The target is a phosphoheptose isomerase from a Marinimicrobia bacterium, and the binder is an antibody Fv. All structures and binding changes here come from computation, not from experiment.

Target sequence: MSDKLDPKQIIISNNEVTNAMLTTCIDDILIASEILIDAINNGNKVLWCGNGGSAADSQHMSTELMGGLRNHDRPPIPSIALTTDSSFLTAWSNDTDFNTLFSRQIEAIGNSGDVLIAISTSGNSENIVEAVNMAKKMNIKIIILTGKNGGKLNGRGDIVINIPSNDTQRIQEGHLLTEHILCEMLESSL

Starting design: VH: QVQLLQSGAELVRPGASVTLSCKASGYNFTIGAIHWVKQTPVRGLDWIGAFYPIFDEIASNQKVKGRAILTADKSSSTAYMELRSLTSEDSAVYYCTRRSTEPGKPVWGTGTTVTVSS VL: DVLMTQTPLSLPVSLGGQASISCRSSQSLVGANGISYLEWYLQKPGQSPKLLIYKGSNRASGVPDRFSGSGSGTDFTLKISRVETEDLGVYYCFQRLHEPRTFGGGTKLEIK

Heavy and light chain residues carry the prefixes H: and L:, and target residues have none. Numbering runs sequentially along each chain.

The starting design sits across a helical stretch of the target. H:Ile31, H:Tyr52, H:Phe55, H:Arg99 and H:Thr101 cover a largely hydrophobic face that includes Ile26, Leu30, Ile31, Ile35 and Ile37. L:Arg96 and L:Arg101 form salt bridges with Asp27, and H:Arg98 with Glu34. Alongside, CDR-L1 reaches the loops around Asn149 and Pro164. Each trial mutates the working design, the best so far, and is compared with it.

Trial 1: what does L:N33D do in CDR-L1?

Result: it underperforms in silico. L:Asn33 packs against Lys148, Pro164 and Ser165, and hydrogen bonds to the backbones of Asn149 and Ile163. Aspartate gains a hydrogen bond to Asn162 but keeps only Pro164 from the old set. In this setting, trading a hydrogen-bond donor for a charge seems to loosen the loop's hold.

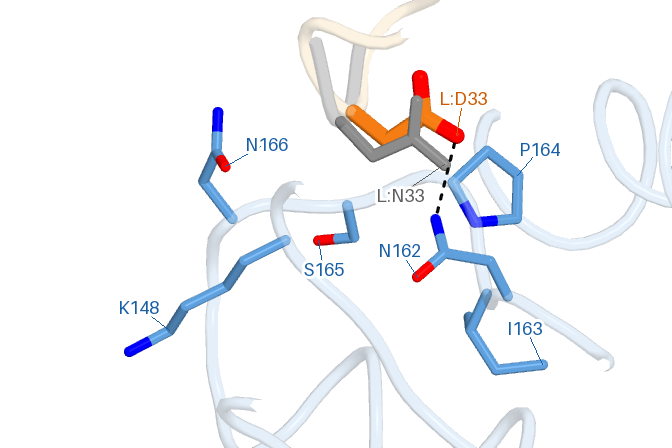
L:N33D near Asn162, Ile163 and Pro164, with the old side chain gray, the new one orange and target residues blue. These views use one predicted model apiece and draw its polar contacts as dashes; the text counts only contacts that most of the models share.

Trial 2: how does H:I31Y fare in CDR-H1?

Result: the mutation is predicted to diminish binding. Tyrosine retains isoleucine's contacts with Glu34 and Ile37 and reaches Met185, but leaves Leu30. H:Thr101 also slips off Glu34 and Ile35. The bulky ring may disturb the packing by more than new hydrogen bonds elsewhere can repay.

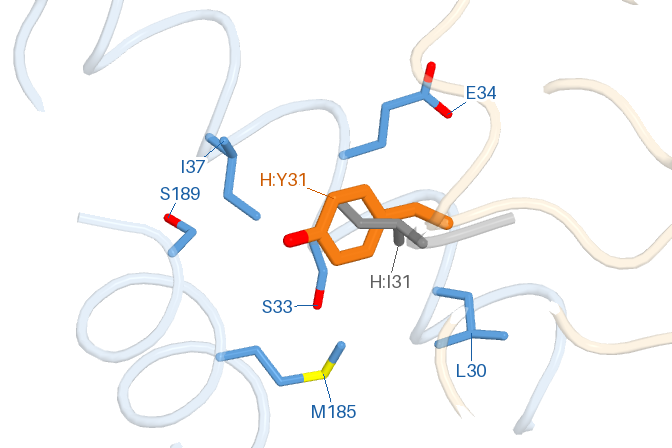
H:I31Y with Leu30, Glu34, Ile37 and Met185.

Trial 3: what happens with L:I35S in CDR-L1?

Result: this variant underperforms in silico. Isoleucine rests against Asn149, whereas serine gives up that contact and hydrogen bonds to Asn162. Further hydrogen bonds appear elsewhere, which suggests that filling this space matters more than adding polar links, whose partners must first shed water.

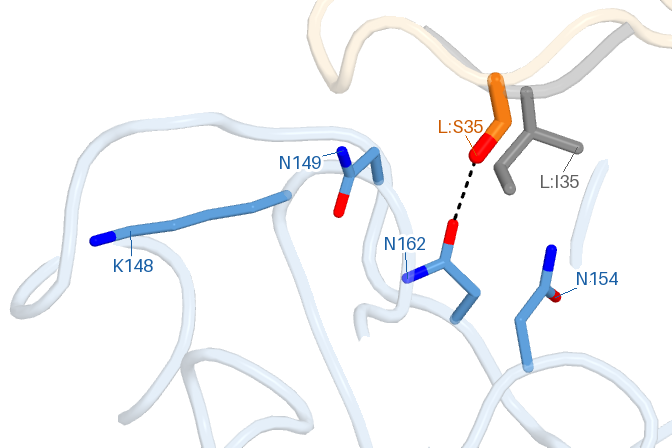
L:I35S beside Asn149 and Asn162.

Trial 4: what about L:A32V, in the same loop?

Result: predicted binding is essentially unchanged, and the working design stays. Alanine and valine both hydrogen bond to Asn166 through their backbone, and the larger side chain finds no packing partner.

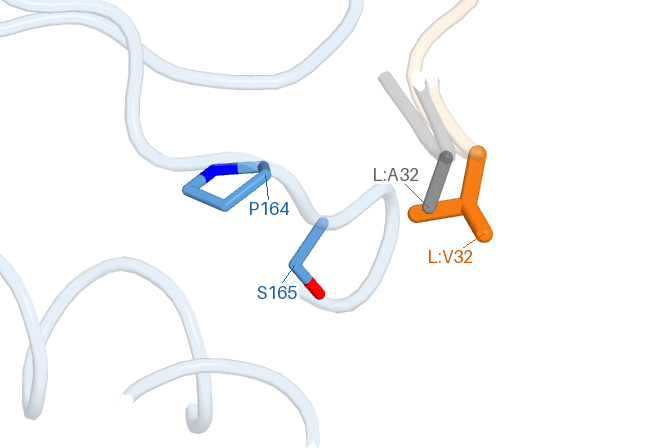
L:A32V near Pro164 and Ser165.

Trial 5: how does L:Y37F/L:Y54K/L:N58D compare?

Result: the combination is predicted to diminish binding. In CDR-L1, phenylalanine packs on Thr24 as tyrosine does. Framework residue L:Tyr54 only grazes Gly155, and lysine finds no lasting partner. Position L:58 in CDR-L2 remains marginal, near Asn154. Little is visibly lost, and H:Arg99 even gains a salt bridge to Asp28, so the contacts do not explain the drop.

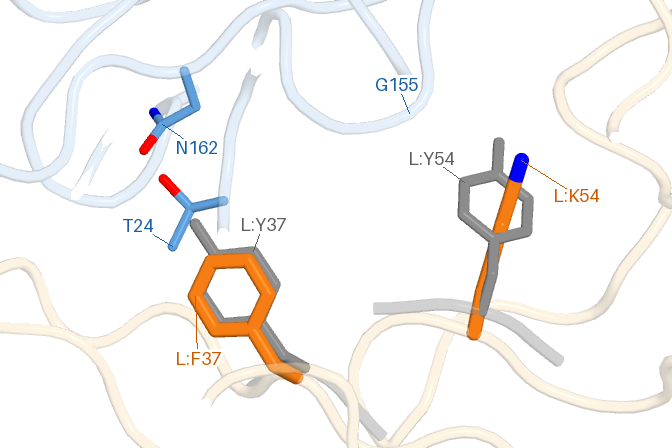
L:Y37F and L:Y54K with Thr24, Gly155 and Asn162.

Trial 6: what comes of L:Y37L/L:Y54P?

Result: the pair performs about level with the working design in silico and is not adopted. Leucine takes over the packing on Thr24, while proline drops the faint Gly155 contact. Neither aromatic ring appears essential here.

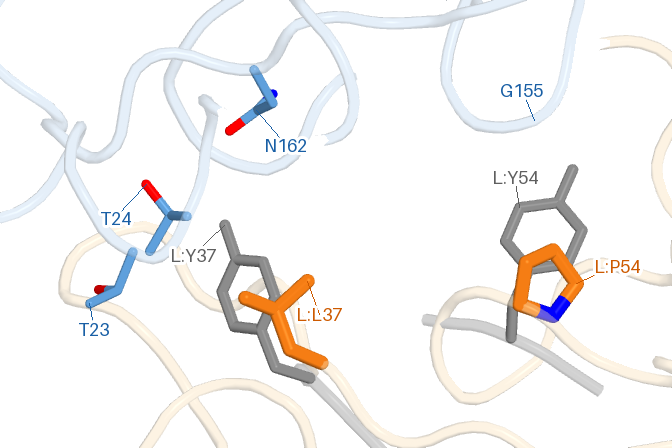
L:Y37L and L:Y54P with Thr23, Thr24, Gly155 and Asn162.

Trial 7: what is the effect of H:G32L/H:I54V, in CDR-H1 and CDR-H2?

Result: the pair is predicted to boost binding and becomes the working design. H:Gly32 has no stable contact, but leucine lies against the target's Leu30, Ile31 and Glu34. Valine settles onto Leu30, which H:Ile54 only brushes, and H:Ile31 gains Met185. Burying more of the hydrophobic helix face is a plausible cause, though neither mutation is tested alone.

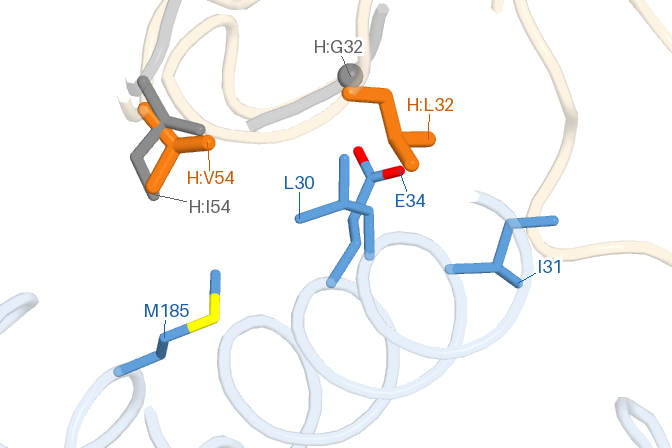
H:G32L and H:I54V with the target's Leu30, Ile31, Glu34 and Met185.

Trial 8: what does H:R99Q do in CDR-H3?

Result: it outperforms the working design in silico and is carried forward. Arginine packs on the target's Ile31 without forming a salt bridge. Glutamine keeps that packing and adds a hydrogen bond to Asp27. With L:Arg96 and L:Arg101 already serving this aspartate, a shorter, neutral donor may fit better than another positive charge. CDR-L1 also adjusts: L:Asn33 picks up Thr24 and Asn162, while L:Ala32 lets go of Asn166.

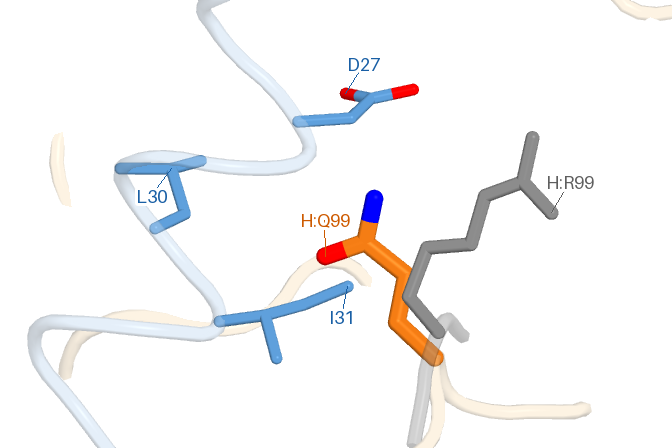
H:R99Q with the target's Asp27, Leu30 and Ile31.

Trial 9: how does H:T101S/H:P103A/L:K55T fare?

Result: predicted binding falls sharply, and the pose shifts. In CDR-H3, serine loses threonine's packing on Glu34 and Ile35, and alanine only skims Asp158, where proline rests. In CDR-L2, L:Lys55 by now has a salt bridge to Asp28 and a hydrogen bond to the Val160 backbone, and the short, neutral threonine makes neither. Removing these supports together probably unseats the antibody, but no single mutation can be blamed.

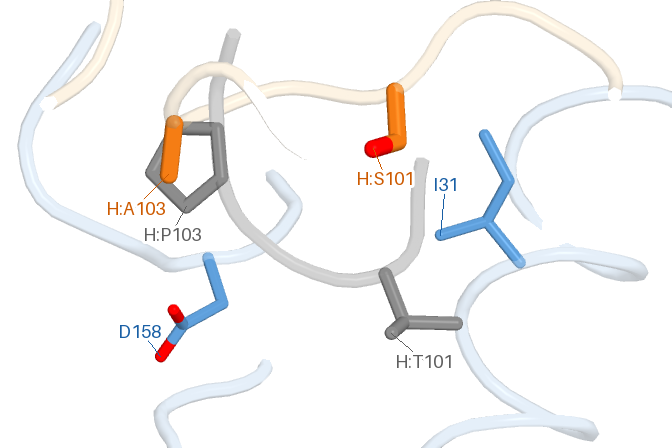
H:T101S and H:P103A near the target's Ile31 and Asp158, with the old binder laid onto the new pose.

Trial 10: what happens with H:L32G/H:Q99R/L:N33D?

Result: this variant underperforms by a wide margin in silico. Glycine hydrogen bonds to Glu34 through its backbone but cannot replace leucine's packing. Arginine trades the Asp27 hydrogen bond for packing there and a salt bridge to Asp28, and L:Asp33 holds only Pro164. The heavy chain mutations undo parts of trials 7 and 8, so the drop is consistent with those results, although the aspartate may contribute.

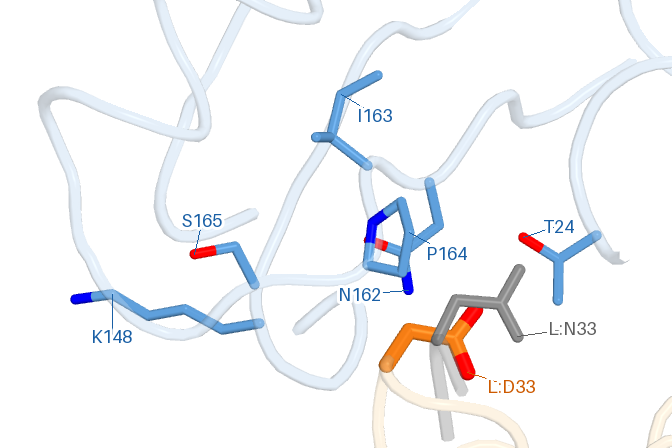
L:N33D with Thr24, Asn162 and Pro164.

Trial 11: what about H:A33P/H:P103A/L:N33D?

Result: the trio is predicted to boost binding and becomes the working design. Proline brushes Leu30, where H:Ala33 has no lasting contact, and might stiffen CDR-H1. H:Ala103 reduces the Asp158 packing to a light touch, while H:Ile31 regains Ile37, lost in trial 8. This time L:Asp33 keeps asparagine's packing on Thr24, Asn162 and Pro164 and its backbone bond with Asn149, losing only the hydrogen bond to Asn162. These contacts do not clearly explain the gain, but L:N33D and H:P103A can evidently belong to either a stronger or a weaker predicted binder.

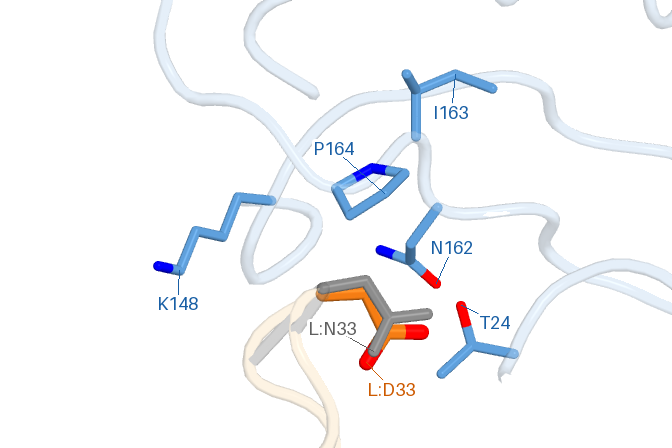
L:N33D among Thr24, Lys148, Asn162, Ile163 and Pro164.

Trial 12: how does H:I31L compare?

Result: it makes no clear difference in silico and is not kept. Leucine retains Met185 but exchanges Leu30 and Ile37 for Ser33 and a backbone hydrogen bond to Glu34. H:Arg98 also forms a salt bridge to Glu34. The gains and losses seem to cancel.

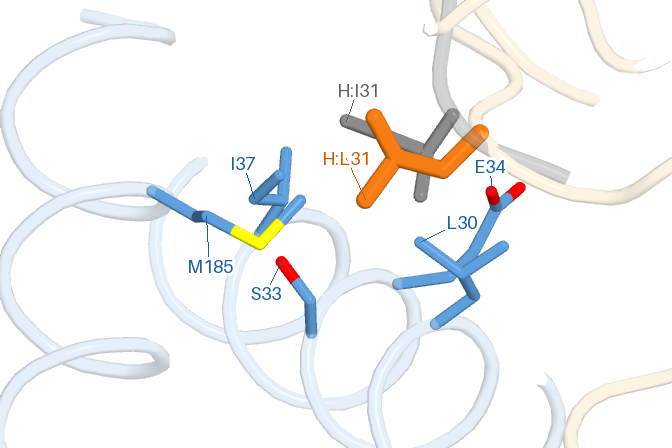
H:I31L with Leu30, Ser33, Glu34, Ile37 and Met185.

Trial 13: what does H:Y27K do in CDR-H1?

Result: predicted binding holds about steady, so the working design stands. Tyrosine at this stage only grazes Glu34, while lysine packs against it and forms salt bridges with Glu34 and Asp38. However, H:Ile31 loses Ile37 and Met185. The charges are complementary, but their benefit may be offset by the lost hydrophobic contact.

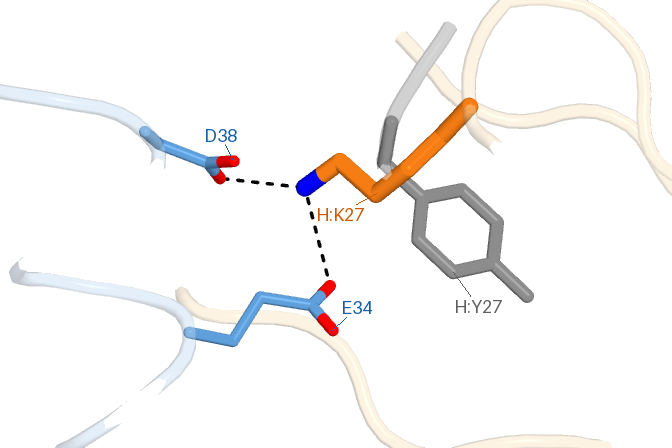
H:Y27K beside Glu34 and Asp38.

Trial 14: what is the effect of H:Y52H/H:S100Q/L:N58G?

Result: the combination is predicted to diminish binding greatly. In CDR-H2, H:Tyr52 hydrogen bonds to Asp27 and packs on Leu30, and the shorter histidine does neither. H:Val54 also leaves Leu30, and H:Ile31 leaves Met185. Position H:100 barely meets the target's Ile31 as serine or glutamine, and L:Gly58 gives up only a faint Gly155 contact. Losing the tyrosine is the likeliest cause, though it is not isolated.

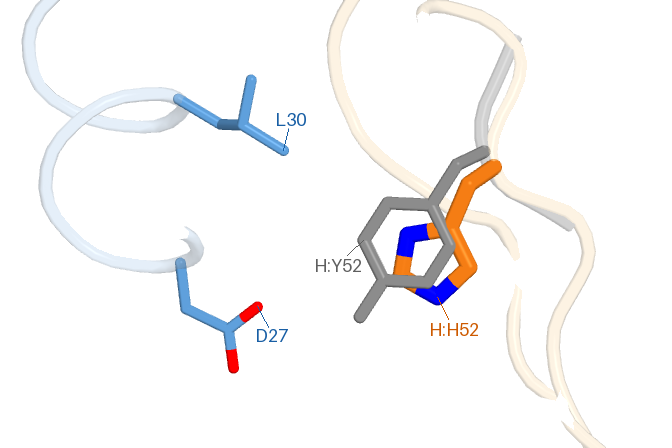
H:Y52H with Asp27 and Leu30.

The best design overall comes from trial 11 and carries H:G32L/H:A33P/H:I54V/H:R99Q/H:P103A/L:N33D. It far outperforms the starting design in silico, and its interface is modelled with confidence.

Final design: VH: QVQLLQSGAELVRPGASVTLSCKASGYNFTILPIHWVKQTPVRGLDWIGAFYPVFDEIASNQKVKGRAILTADKSSSTAYMELRSLTSEDSAVYYCTRQSTEAGKPVWGTGTTVTVSS VL: DVLMTQTPLSLPVSLGGQASISCRSSQSLVGADGISYLEWYLQKPGQSPKLLIYKGSNRASGVPDRFSGSGSGTDFTLKISRVETEDLGVYYCFQRLHEPRTFGGGTKLEIK

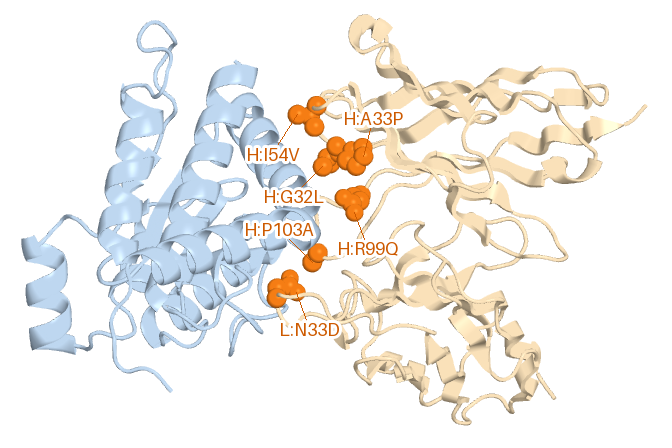
The final complex, with the target pale blue, the binder pale orange and side chains that differ from the start shown as orange spheres.

So what does this target want? The predictions favor close hydrophobic coverage of the helix around Leu30, with aliphatic side chains at H:31, H:32 and H:54, aromatic rings at H:52 and H:55, and H:Thr101 against Ile35. They also favor hydrogen-bond donors for Asp27, namely H:Tyr52 and the neutral H:Gln99. L:Arg96 and L:Arg101 supply the salt bridges there, though neither is ever mutated. On the neighboring surface, the best model uses L:Lys55 to reach Asp28 and Val160, L:Ile35 to pack on Asn149, and L:Asp33 to lie against Pro164, a choice that depends on the surrounding mutations.

The predictions argue against a bulky ring at H:31, a small polar residue at L:35, and combinations that strip away the contacts of H:Leu32, H:Tyr52, or H:Thr101 and L:Lys55. Extra salt bridges and hydrogen bonds bring no reliable predicted gain on this surface, especially when they cost packing.